A phenylalanine on one of the target's helices sits at the center of this site, between a largely hydrophobic surface and a pair of glutamates. The target is a bacterial RNA polymerase sigma-70 ECF-like HTH domain-containing protein, and the binder is a nanobody, numbered sequentially along its chain. All structures and changes in binding are computed, and none is measured.

Target: MDIGNRKHLFTTAAKLMRQVLVDRARAQTRDKRGGGQWQRVDLVEALGLPIEQDVELLDLDRALAELGELDERMATMVELRYFVGLEVGEVASLMEIDERTVYRDWAMARAWLKQRLA

Starting binder: QVQLQESGGGLVQAGGSLRLSCAASGTISNILLVGWYRQAPGKEREFVATIIGGFLAFYADSVKGRFTISRDNAKNTVYLQMNSLKPEDTAVYYCAVILRGVNLDPYWGQGTQVTVSS

Initially, binder L33 and I98 pack against that phenylalanine, F10, while CDR2 covers target A13, L16 and M17. In CDR3, R100 forms salt bridges with target E87 and E90. Each variant is built on and compared with the template, the best design up to that point.

The predicted consequence of F58L is strengthened binding. Leucine keeps the phenylalanine's contacts with target T12 and L16, so a smaller side chain may simply fit this helix face better. The variant becomes the template.

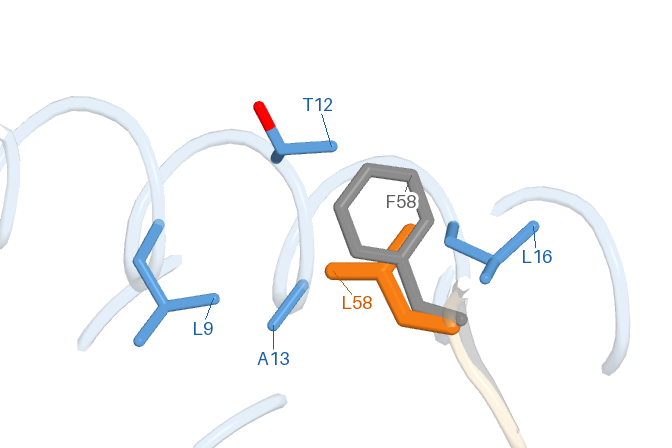
F58L beside target T12 and L16, with the old side chain gray, the new one orange and target residues blue. The close-ups each come from a single predicted structure, whose polar contacts are dashed; some don't hold up in repeat predictions, and the text doesn't count them.

The variant with R100A and N103M is predicted to bind far worse. No reliable pose emerges. Binder N103 only grazes the target, whereas R100 supplies both glutamate salt bridges and a hydrogen bond to the target G85 backbone. Losing the arginine is the likelier cause, although it is not tested alone.

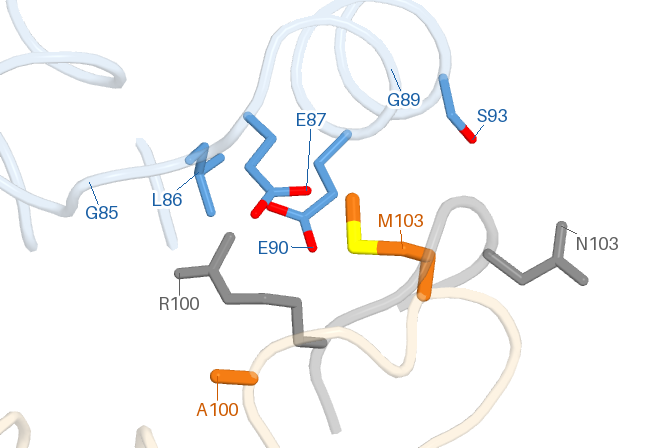
R100A and N103M, laid onto the earlier pose, near target G85, E87 and E90.

With L56M and A57I in CDR2, the binder is expected to bind less strongly. L56 reaches target L16, M17 and V20, but methionine retains only M17, and I57 finds no stable partner. The pose shifts and binder I52 leaves target A13 and M17, suggesting a poorer fit along the helix despite new contacts elsewhere.

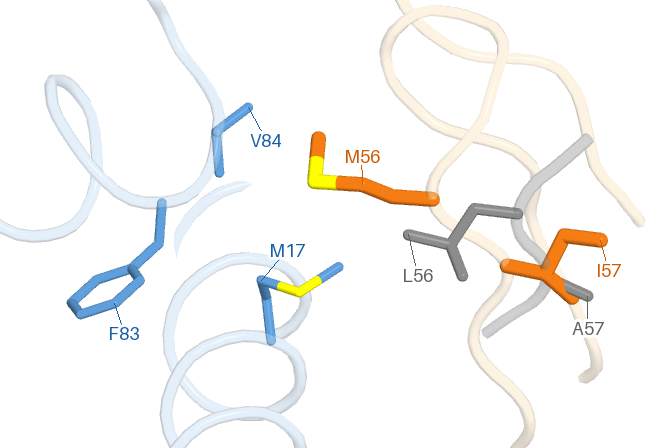
L56M and A57I near target M17, F83 and V84, with the old binder laid onto the new pose.

Adding L56V and P106N should make binding tighter, according to the prediction. Valine keeps the leucine's contacts with target L16, M17 and V20, while CDR3 position 106 only brushes target R6 before and after. Binder V102 gains packing on target G89, but D105 loses its salt bridge with R6 and L104 leaves F10. These contacts do not explain the gain, and both mutations enter the template.

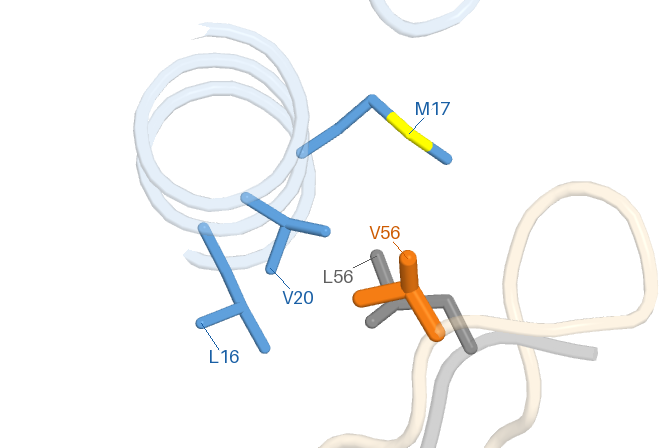
L56V against target L16, M17 and V20.

The sequence containing L58S and V102D binds with roughly unchanged predicted tightness. Serine largely gives up the packing on target T12 and L16. Aspartate keeps the valine's contact with target G89 and backbone hydrogen bond to S93, but approaches the like-charged E99. New binder contacts with target I3 and L9 may offset these costs. The template stays.

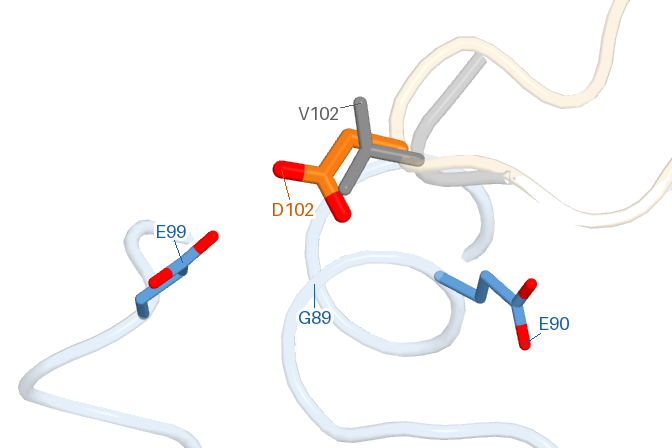
V102D near target G89, E90 and E99.

The computed consequence of I98L is weakened binding. Leucine still packs on target F10 and adds R6, but binder R100 loses its packing on E87. The altered branching may nudge CDR3 into a less favorable position.

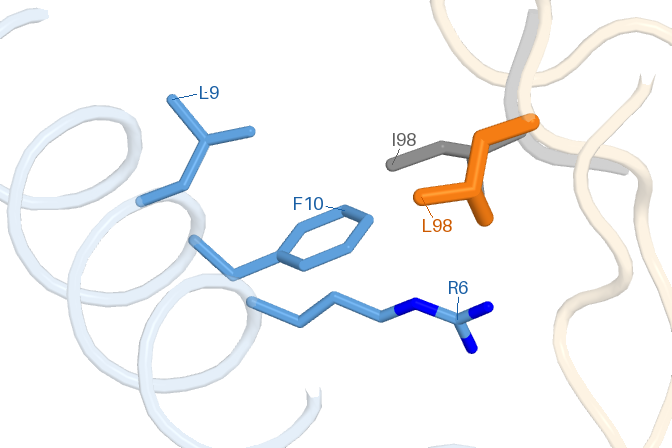
I98L beside target R6, L9 and F10.

The variant with G53L and V56I is predicted to bind about the same. L53 reaches target V84, while I56 keeps M17 and exchanges L16 and V20 for A13. Binder I52 moves from M17 toward L9 and F10, and F55 loses R24. The added bulk seems to redistribute packing without improving it, and neither mutation is kept.

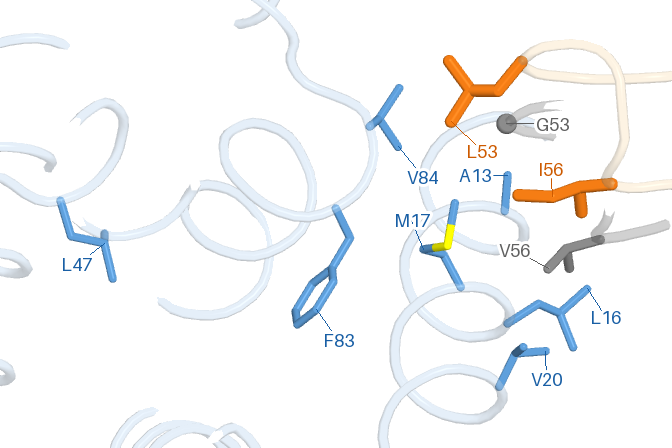
V56I and G53L among target A13, L16, M17, V20 and V84.

With I52V, the binder is expected to bind about as strongly. The shorter CDR2 side chain loses target A13 but holds M17, so the A13 contact appears dispensable here. The template retains isoleucine.

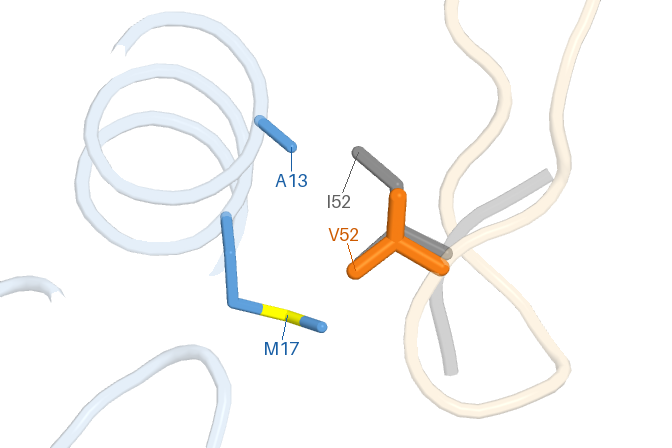
I52V beside target A13 and M17.

Adding F55W and I98F should leave predicted binding about where it is. Binder F55 lies against target M17, L21 and R24, and tryptophan extends this to V20. F98 keeps target F10 and adds R6 and L9. Both positions seem to have room for larger rings, but the extra contacts bring no net benefit and the template is unchanged.

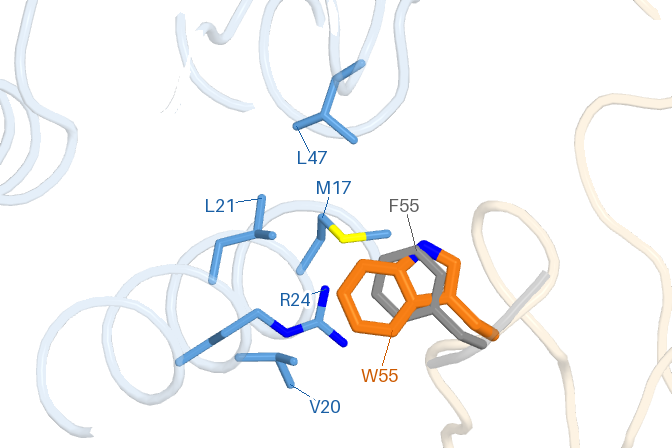
F55W against target M17, V20, L21 and R24.

The sequence containing F55D and L58V binds far more loosely in the prediction. Aspartate loses the ring's packing and makes no lasting contact, even with target R24. The pose shifts, V58 trades target T12 for M17, and binder V56 leaves L16. A short, charged side chain is plausibly a poor match for this mostly nonpolar patch, though L58V may contribute.

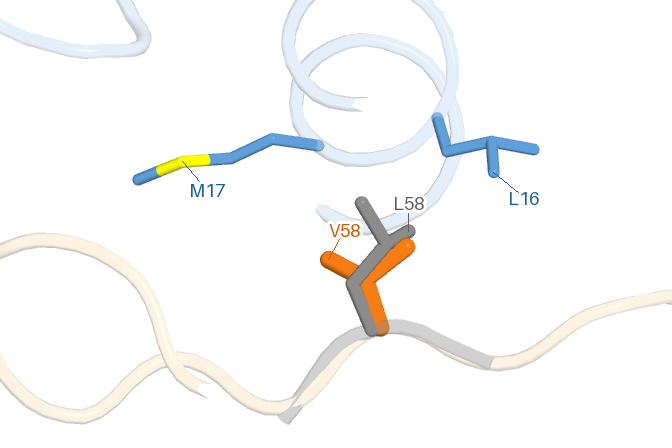
L58V near target L16 and M17, with the old binder laid onto the new pose.

The predicted consequence of I98D is greatly weakened binding. Aspartate still touches target F10 and gains a salt bridge with R6. However, the pose shifts, binder R100 loses packing on E87 and E90, and F55 leaves R24. The new ion pair probably cannot repay the cost of holding a charge against a hydrophobic ring.

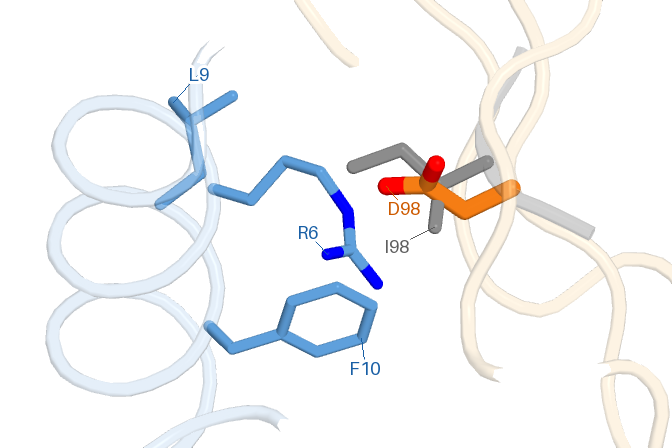
I98D beside target R6, L9 and F10.

The variant with L32R and F55L is predicted to bind worse. In CDR1, R32 keeps the leucine's contact with target L86, pairs with E87 and E90, and hydrogen-bonds to the G85 backbone. Binder R100 loses that same hydrogen bond and its packing on both glutamates, suggesting that the arginines compete. L55 also gives up target L21 and R24, so either mutation could be responsible.

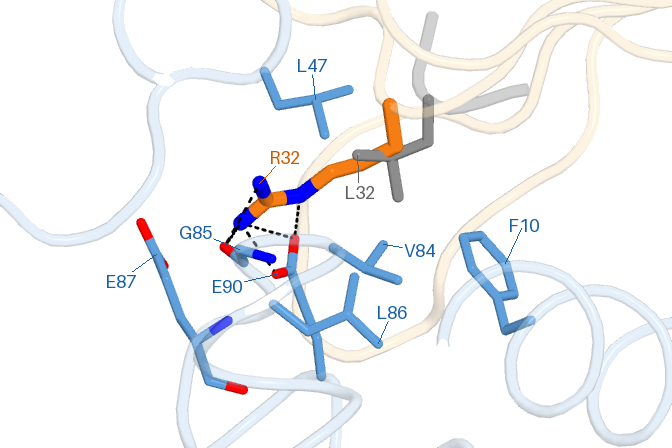
L32R near target G85, L86, E87 and E90.

With L58I and V102G, the binder is expected to bind about as strongly. I58 keeps target T12 and trades L16 for A13, while glycine loses the valine's contacts with G89 and S93. Binder F55 gains target V20 and D105 regains its salt bridge with R6, which may compensate. The pair is not adopted.

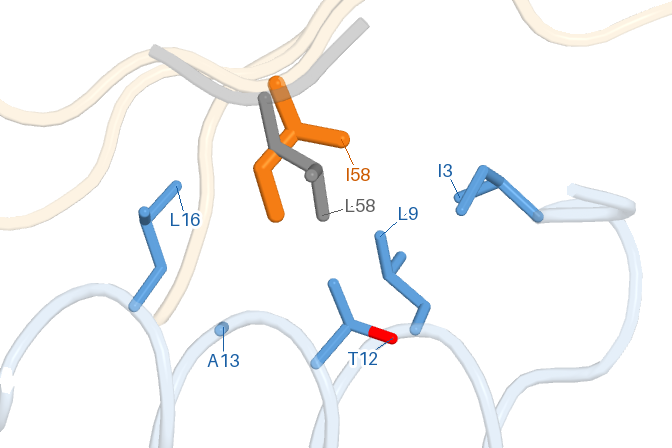
L58I near target T12, A13 and L16.

Adding I98F and V102F should make little difference to predicted binding. F98 spreads from target F10 to M1, R6 and L9. F102 repeats the valine's contact with G89 and its hydrogen bond to S93, which uses the backbone and needs no particular side chain. The template again stays.

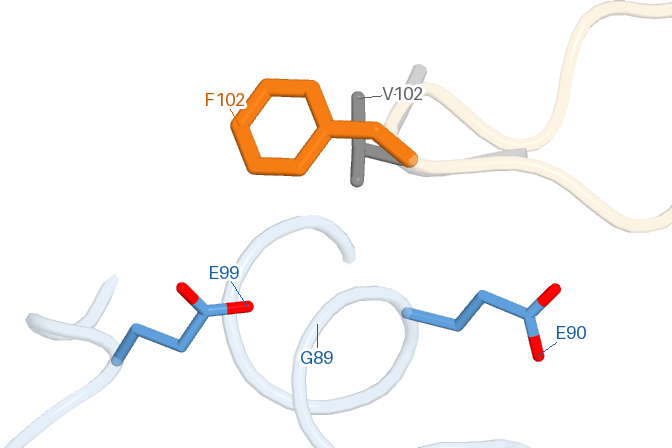
V102F near target G89, E90 and E99.

The sequence containing L33F and A57G binds more tightly in the prediction. F33 covers the same target L9 and F10 as leucine, and G57 gives up only a marginal contact with L16. Binder I98, N106 and W108 gain packing on target I3, while F47 leaves L9. The ring, the more flexible glycine or both may help the binder settle against the target's N-terminal segment. Both are carried forward.

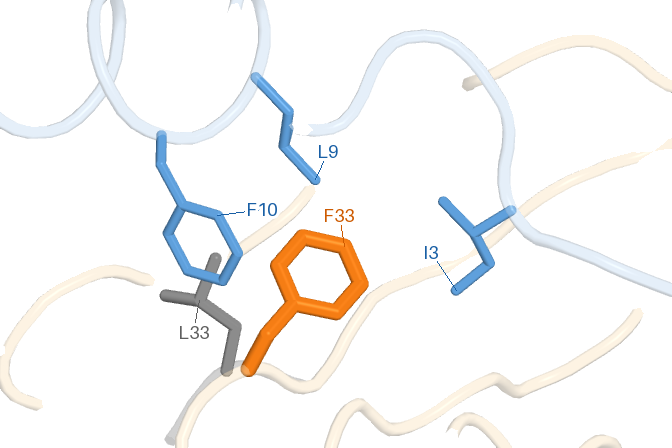
L33F beside target I3, L9 and F10.

On this new template, the computed consequence of L58I and V102G is greatly weakened binding. I58 keeps target L16 and adds A13, while G102 keeps the S93 hydrogen bond but loses G89. Binder F33 gains A13 and V84, but L32 leaves L86 and I98 leaves I3 and R6. The same pair was roughly neutral earlier, so its effect appears to depend on the residues at binder positions 33 and 57.

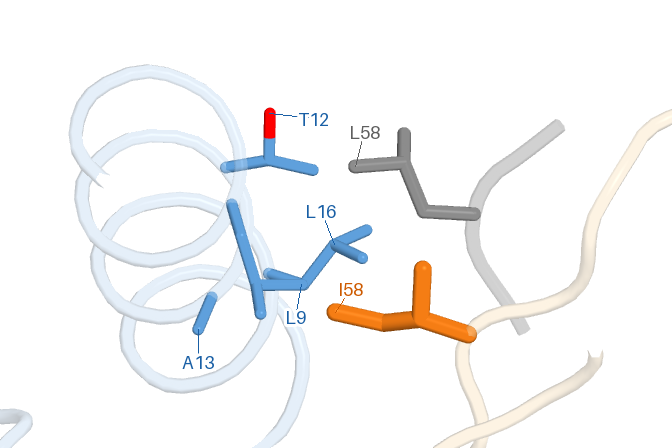
L58I near target L9, T12, A13 and L16.

The best design carries L33F, L56V, A57G, F58L and P106N. It is predicted to bind far better than the starting nanobody, with moderate confidence in the modelled interface.

Final binder: QVQLQESGGGLVQAGGSLRLSCAASGTISNILFVGWYRQAPGKEREFVATIIGGFVGLYADSVKGRFTISRDNAKNTVYLQMNSLKPEDTAVYYCAVILRGVNLDNYWGQGTQVTVSS

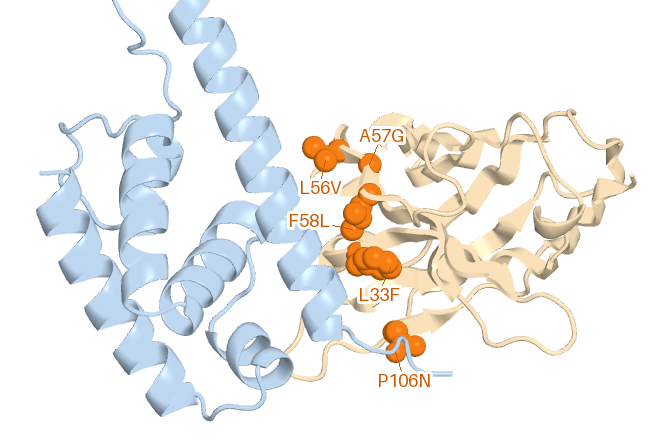
The final complex, with the target pale blue, the binder pale orange and side chains that differ from the start as orange spheres.

The predictions favor a binder that covers this target's hydrophobic surface and meets its glutamates with a single arginine. Binder R100 serves target E87, E90 and G85, supported by backbone hydrogen bonds from G101, V102 and L104. Around target L9 and F10, the favored residues are phenylalanine at binder position 33, introduced together with G57, and isoleucine at 98. Phenylalanine at 98 is tolerated in the pairs tested, but leucine is not. Along target L16, M17 and V20, the preference is for compact aliphatic side chains at 52, 56 and 58, with an aromatic at 55. Position 102 accepts varied side chains, although glycine paired with I58 is risky.

The predictions argue against aspartate at 98 and, less directly because other mutations accompany them, against removing R100, adding a rival arginine at 32, shrinking or charging 55, and pairing M56 with I57. Extra contacts alone do not reliably improve predicted binding, and mutations tolerated on one template need rechecking on the next.